The target is a putative flavin-nucleotide-binding protein from Halobacteria, or possibly one domain of it.

Target sequence: MTDTWYGHTMAADEIAEFLNEQATGVLCLSKDRRAYGIPMSFAYDADEERAIMDLGFADDSKKREFLETTDEVCLTVYEWDGPHDWTSVVLSGSFEPLSESDVDDDLEAWYYRVAKDIDVSAGDVDLEWYELRAAELSGVALSE

Starting minibinder: SLYDQLPPEDIEHIVQQVRHKVRVLLKSEYGGLSDEEIDRMVDAKMATPEGQAEVDYAVFKALL

Predicted structure:
């Protein structure tokens, strides 16, 4: 059987490796049937099947408005190096704040080693930790 | 010029967020050093072109 033109289905460890190598993607939110996509750095915790993010918010934050109305968020991560070398991973699920006790020093250090950059907040508003817990996780890749 | 589009207190907050990241990473790598030695290393890292670029990029993102 020949391979199809749309690549192969990725195994879980393959997905985790790709997510942590990329460590940035588009967080997709919705409000009133309108979509809002935000570039976002993350670290993927394969053992817990969750993406960790540290979000910043502006004073009049569209991000916060959309988070309040989004039941299920989506994180999409894509790399394209040509028609014969690409990877696409989509992670969907619940997106919930974490407390400071949920993020110990080791987890925080690991996050900063993996994630590409920090988000920013307005004024003296601190960043807020979130987790995206996978309800669905799929990846497709093609590599020659 | 991008720095002029944000209040000085927002710039300072961004700088402290980047400093916090650098401090966390240094403490993880050099857990045996005093707070004062770690703070000196944070200052040094922030002064490098790479540290300055990270602040510049965070300021740019705050304007998006």
């Amino acid at each position: 059987m020949t391979d199809t033109w749309y690549g192969h289905t990725m195994a879980a460890d393959e997905i985790a490796e790709f997510l942590n190598e990329q460590a940035t993607g588009v967080l997709c939110l919705s409000k009133d049937r309108r979509a809002y996509g935000i570039p976002m750095s993350f670290a993927y915790d394969a053992d817990e099947e969750r993406a960790i993010m540290d979000l910043g918010f502006a004073d009049d934050s569209k991000k916060r408005e959309f988070l309040e109305t989004t039941d299920e968020v989506c994180l999409t991560v894509y790399e394209w190096d040509g028609p014969h070398d690409w990877t696409s991973v989509v992670l969907s699920g619940s997106f919930e704040p974490l407390s400071e006790s949920d993020v110990d020093d080791d987890l925080e250090a690991w996050y900063y080693r993996v994630a590409k950059d920090i988000d920013v907040s307005a004024g003296d508003v601190d960043l807020e930790w979130y987790e995206l817990r996978a309800a669905e996780l799929s990846g497709v890749a093609l590599s020659e | 010029s991008l720095y002029d589009q944000l209040p000085p207190e927002d710039i300072e907050h961004i700088v402290q967020q980047v400093r916090h990241k650098v401090r966390v990473l240094l403490k993880s790598e050099y857990g045996g050093l005093s707070d004062e030695e770690i703070d000196r290393m944070v200052d040094a890292k922030m002064a490098t072109p790479e540290g300055q670029a990270e602040v510049d990029y965070a300021v740019f993102k705050a304007l998006l």

Every structure and binding effect described here is a computational prediction, not a measurement.

Round 1 makes the edits H13F/K21E/V24Y in the starting binder, our first baseline, and predicted affinity is far lower. All three sit on helix 1, where H13 hydrogen-bonds to the backbone of target G123 and V125, while K21 and V24 rest against target Y112. Phenylalanine cannot make those bonds, glutamate adds negative charge against an acidic target, and tyrosine may be too bulky. The variant has no reliable placement, so these explanations remain inferences.

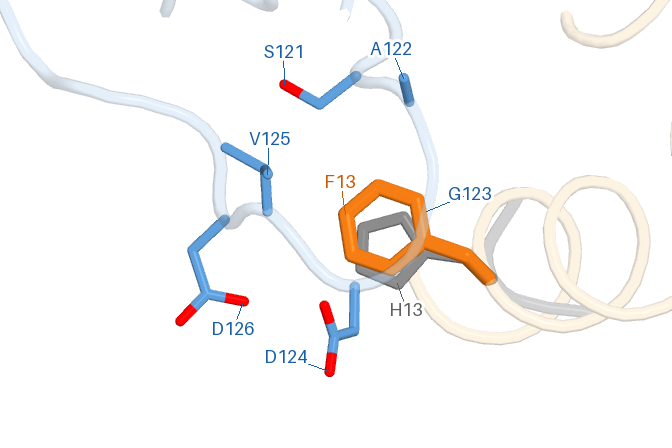
H13F overlaid on the baseline pose near target G123, D124 and V125, with the old side chain gray, the new one orange and target residues blue. Each close-up shows one of several predicted models, with close polar atoms joined by dashes; only those that persist from model to model count as bonds in the text.

Round 2 tries L25K/Y57S/K61H, which is predicted to bind far more weakly. In the baseline, binder L25 lies against target Y112 and R113. On helix 3, Y57 touches target D117, while K61 forms a salt bridge with that aspartate and a hydrogen bond to the target's I118 backbone. No convincing complex emerges, perhaps because a hydrophobic contact becomes charged and the shorter, mostly neutral histidine cannot stand in for lysine.

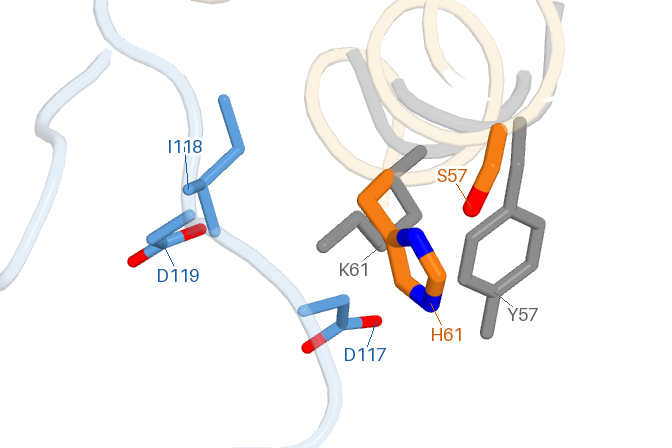
K61H and Y57S overlaid on the baseline pose, beside target D117, I118 and D119.

With H13R/V24A/Y57L in round 3, the modelled interface deteriorates sharply. Binder V24 normally nestles among target E108, A109 and Y112, and alanine would fill less of that space. The other edits remove the rings that meet the target's loop at G123 to V125 and at D117. Lost packing is a plausible cause, though the new contacts are too uncertain to read.

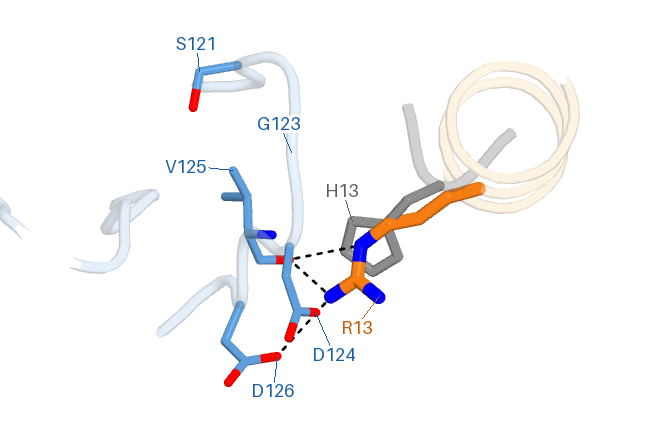
H13R beside target G123, D124 and V125.

Round 4 brings H13K/Q17N/S28H, and predicted affinity is much lower. Binder Q17 reaches target L127, which the shorter asparagine might miss. Binder S28 hydrogen-bonds to target R113, an arrangement a histidine ring may not reproduce, and flexible lysine is an imperfect substitute for H13. The binder finds no dependable position, and the three effects cannot be separated.

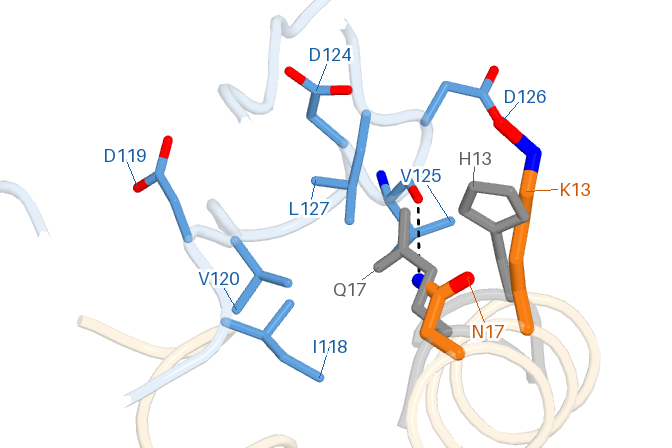
H13K and Q17N with target I118, V120, V125 and L127.

The round 5 variant, V24A/A58G/K61A, is predicted to bind much more weakly. Each edit takes something from the binder: part of V24's packing surface, A58's glancing contact with target V120, and K61's salt bridge to target D117. Glycine may also loosen helix 3. Together, those losses could explain why the model cannot settle on a bound arrangement.

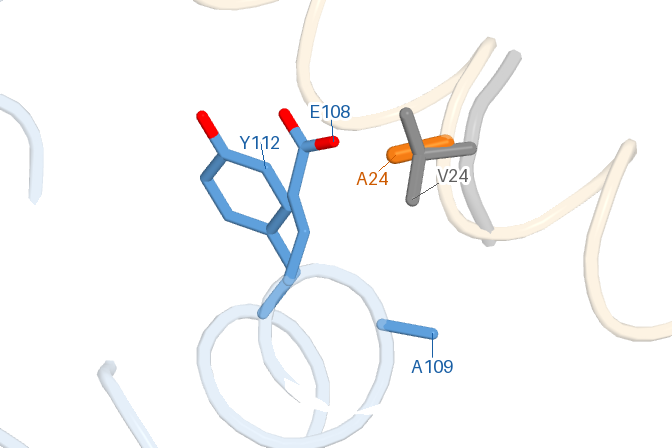
V24A next to target E108, A109 and Y112.

In round 6, H13K/H20Y/S28D makes the modelled interface deteriorate severely. The baseline's H20 hydrogen-bonds to target E108 and leans on Y112, and tyrosine would put its polar tip farther out. Aspartate at binder position 28 could in principle pair with target R113, but it would also approach an acidic helix. With H13 replaced too and no trustworthy structure, the cause stays open.

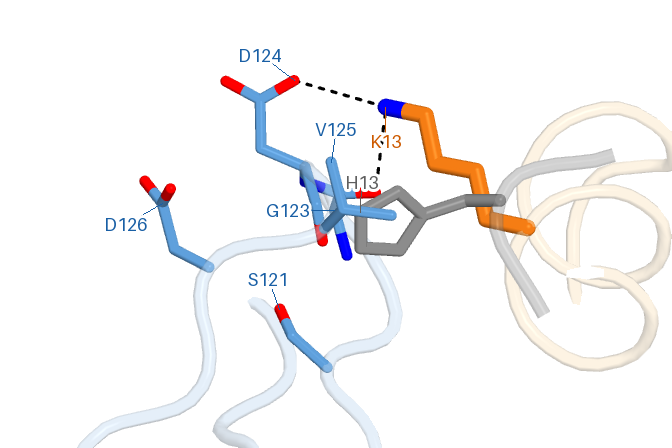
H13K near target S121, G123, D124 and V125.

Round 7 tests Q17I/K21W/K61V. Predicted affinity is far lower, and the binder's placement becomes unclear. Its slender K21 had lain against target Y112 and I118, where tryptophan may not fit, and Q17 had touched target L127. Valine at 61 cannot keep either of lysine's polar interactions, so the extra hydrophobic surface probably comes at the cost of specific contacts.

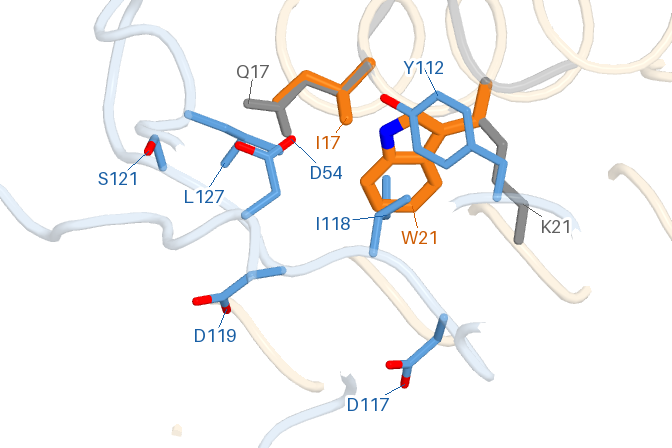
Q17I and K21W overlaid on the baseline pose, among target Y112, I118 and L127.

Round 8 introduces V18I/A58L/A62S, and the design is predicted to bind more tightly. Where binder A58 only grazed target V120, leucine now packs against both I118 and V120, and neighbouring binder Y57 gains a hydrogen bond to target D117. The other edited residues stay peripheral, with I18 brushing target I118 and S62 brushing A122. Better coverage of the hydrophobic loop residues is a likely explanation, although no edit is tested alone. All three carry forward as the new baseline.

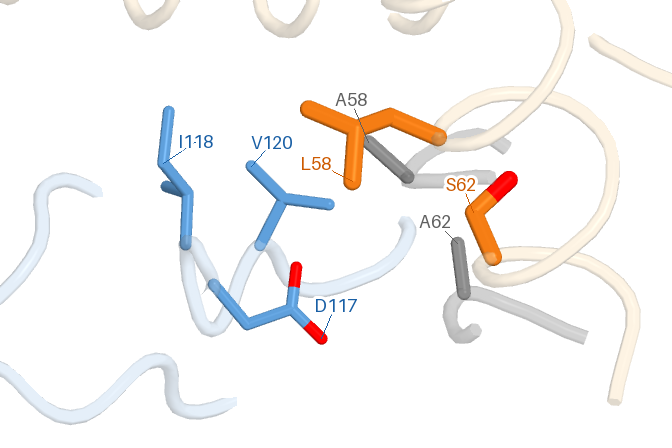
A58L and A62S with target D117, I118 and V120.

For D10E/K21L/V24L in round 9, predicted affinity is much lower than the new baseline's. The edits lengthen the binder's acid that hydrogen-bonds to the backbone of target G123, remove a positive charge beside target Y112, and enlarge the valine facing the target helix. Even conservative swaps may disturb a close fit, but there is no reliable complex to check this against.

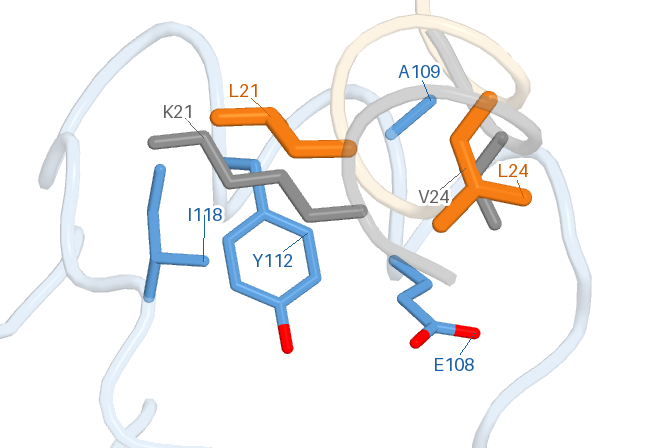
V24L and K21L beside target E108, A109, Y112 and I118.

Round 10, Q17L/H20V/V24R, is predicted to bind far more weakly. Valine cannot preserve binder H20's hydrogen bond to target E108. Arginine at 24 might seem a partner for that glutamate, but it puts a long, charged chain where a compact hydrophobic one sat. Crowding may be why no clear binding mode appears.

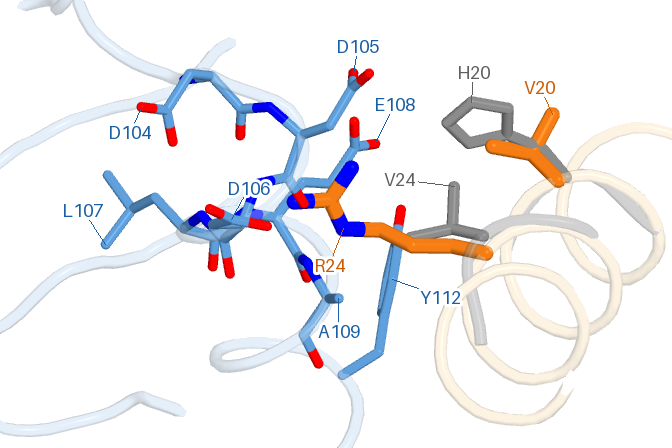
V24R and H20V overlaid on the baseline pose, facing target D105, E108, A109 and Y112.

Round 11 combines S28N/Y57E/L58A, and the modelled interface deteriorates. Binder N28 keeps the hydrogen bond to target R113, adds one to D106 and touches A109. On helix 3, however, E57 loses hold of target D117, plausibly through charge repulsion, and A58 reaches target V120 but no longer I118. Binder K61 also loses its hydrogen bond to the target backbone. The losses appear to outweigh the gains, and the baseline stays.

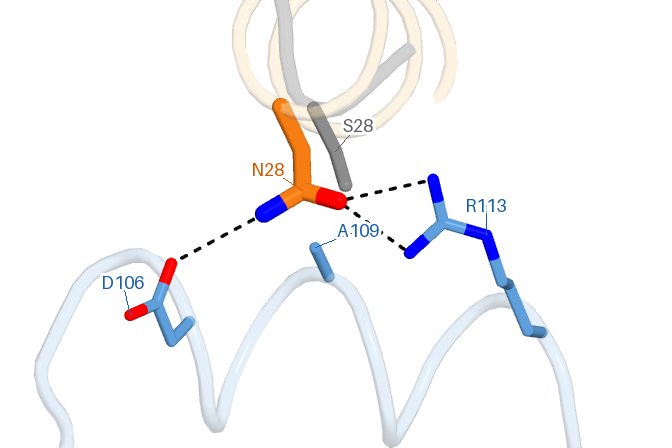
S28N with target D106, A109 and R113.

After Q17D/L25F/L58F in round 12, predicted affinity is far lower. Aspartate would place a charge beside the target's hydrophobic L127. The two phenylalanines replace leucines already fitted against the target, one at Y112 and R113 and the other at I118 and V120. Their rigid rings may be too large, though the variant cannot be placed well enough to tell.

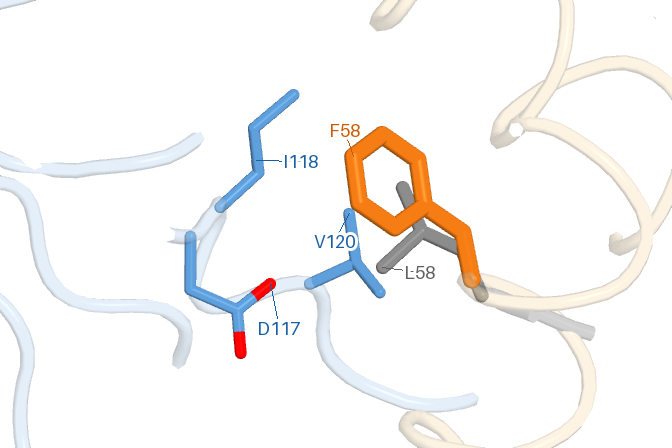
L58F overlaid on the baseline pose near target D117, I118 and V120.

Round 13 applies H13N/H20L/L58I, and the modelled interface deteriorates badly, leaving no well-defined complex. In this baseline, binder H13 hydrogen-bonds to the backbone of target V125, and H20 to target E108. Asparagine may fall short of the first bond, and leucine cannot make the second. Isoleucine keeps position 58 hydrophobic while changing its shape, and its share of the result is unknown.

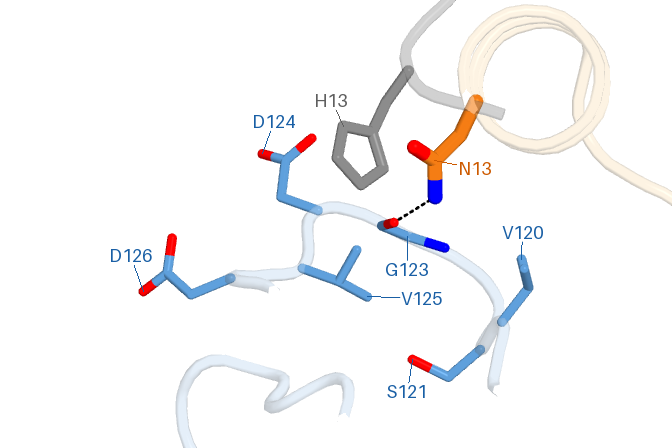
H13N beside target G123, D124 and V125.

With Q17F/I18F/L58I in round 14, the binder is predicted to bind more tightly. Its Q17 packed only against target L127, whereas F17 spans I118, V125 and L127, a hydrophobic patch well suited to an aromatic ring. Binder F18 makes no lasting target contact, and I58 only skims the loop. Elsewhere, binder L6, L25 and K61 gain contacts with target G123, A109 and V120 respectively, while binder H20 and K21 lose some packing. The contacts point to F17, without isolating it. All three edits join the baseline.

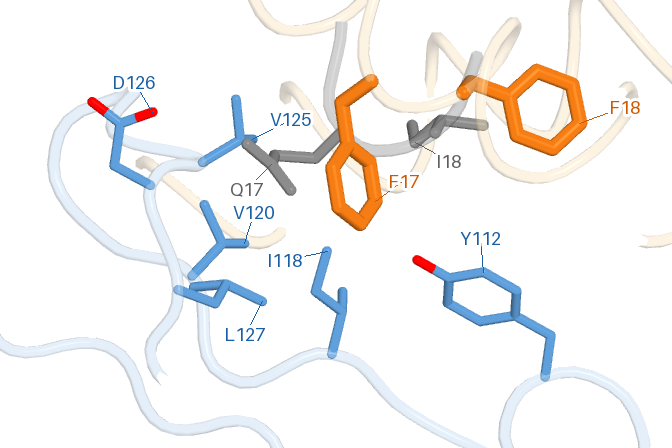
Q17F and I18F among target Y112, I118, V125 and L127.

Round 15 makes D10S/F17N/L26F, and predicted affinity is much lower. Binder N17 merely grazes target V125, giving up the ring's broad packing, and the new contacts from binder L6 and L25 disappear. Position 10 is marginal before and after, and position 26 has no stable contact with the target either way. That makes the uncovered hydrophobic patch the likeliest cause.

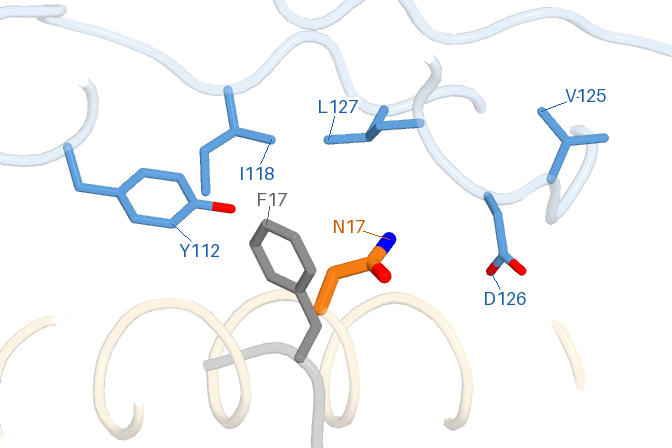
F17N facing target I118, V125 and L127.

The round 16 design, S28F/A47E/V59I, is predicted to bind far more weakly. Binder F28 rests against target A109 and R113 but cannot make serine's hydrogen bond to the arginine, and binder S62 loses its packing with target S121. Position 47 on helix 2 and position 59 on helix 3 hold no persistent target contact before or after. The lost hydrogen bond may matter, but the contacts alone do not clearly explain so large a drop.

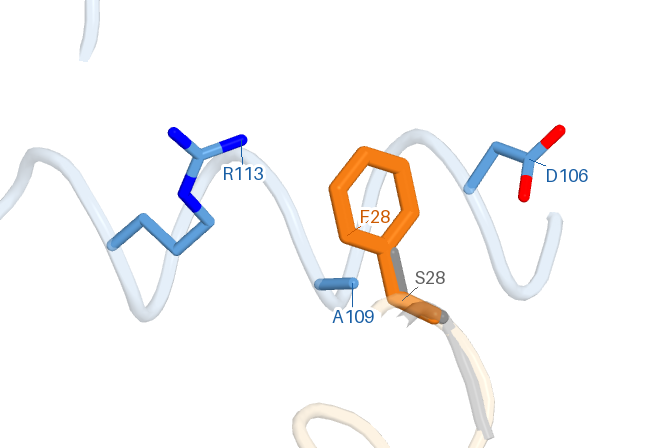
S28F beside target D106, A109 and R113.

In round 17, D10E/V24L/K27R causes the modelled interface to deteriorate greatly. Binder L24 still meets target E108 and Y112 but trades A109 for D105. Binder E10 remains peripheral, and R27 loses lysine's faint contact with target D105. Elsewhere, binder F17, L25 and S62 lose packing with target L127, A109 and S121 respectively. One reading is that the larger residue at 24 nudges the whole binder out of register.

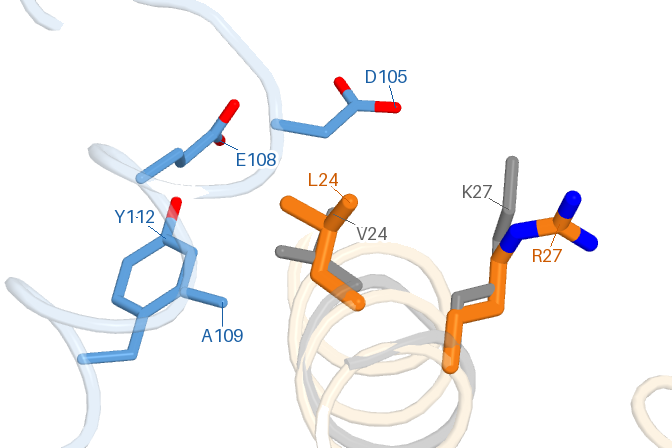
V24L and K27R with target D105, E108, A109 and Y112.

The best design overall comes from round 14. It carries Q17F/V18F/A58I/A62S relative to the start and is predicted to bind far more tightly than that sequence.

Final sequence: SLYDQLPPEDIEHIVQFFRHKVRVLLKSEYGGLSDEEIDRMVDAKMATPEGQAEVDYIVFKSLL

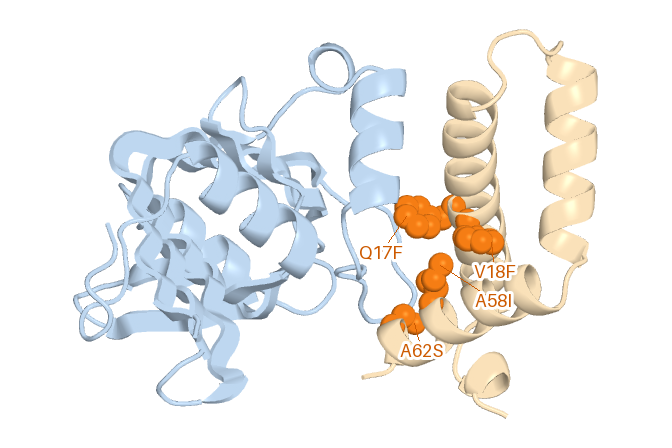
The whole final complex, with the target pale blue, the binder pale orange and the side chains that differ from the start as orange spheres.

The predictions favor a binder that engages both the target helix around E108 to R113 and the loop that follows it. For the loop, they favor an aromatic side chain at binder position 17, covering target I118, V125 and L127. Helix 3 adds polar anchors: Y57 and K61 hold target D117, and K61 also bonds to the I118 backbone. The small S62 fits against target V120 and S121 and hydrogen-bonds to the backbone at A122 and G123. Leucine or isoleucine at binder position 58 accompanies both improvements.

Against the target helix, the favored pattern is compact valine at binder position 24, leucine at 25 and lysine lying along target Y112 at 21. Hydrogen-bonding side chains flank them, H20 for target E108 and S28 for target R113.

The predictions argue against short polar residues at binder position 17, resizing V24, an acid at 57, and giving up H20 or K61. Every variant replacing H13 also fares poorly, although it is not a main contact in the final model. Because the edits always come in threes, these are preferences inferred from combinations. Overall, the models favor covering the loop's hydrophobic residues while keeping the polar anchors and the close fit against the helix.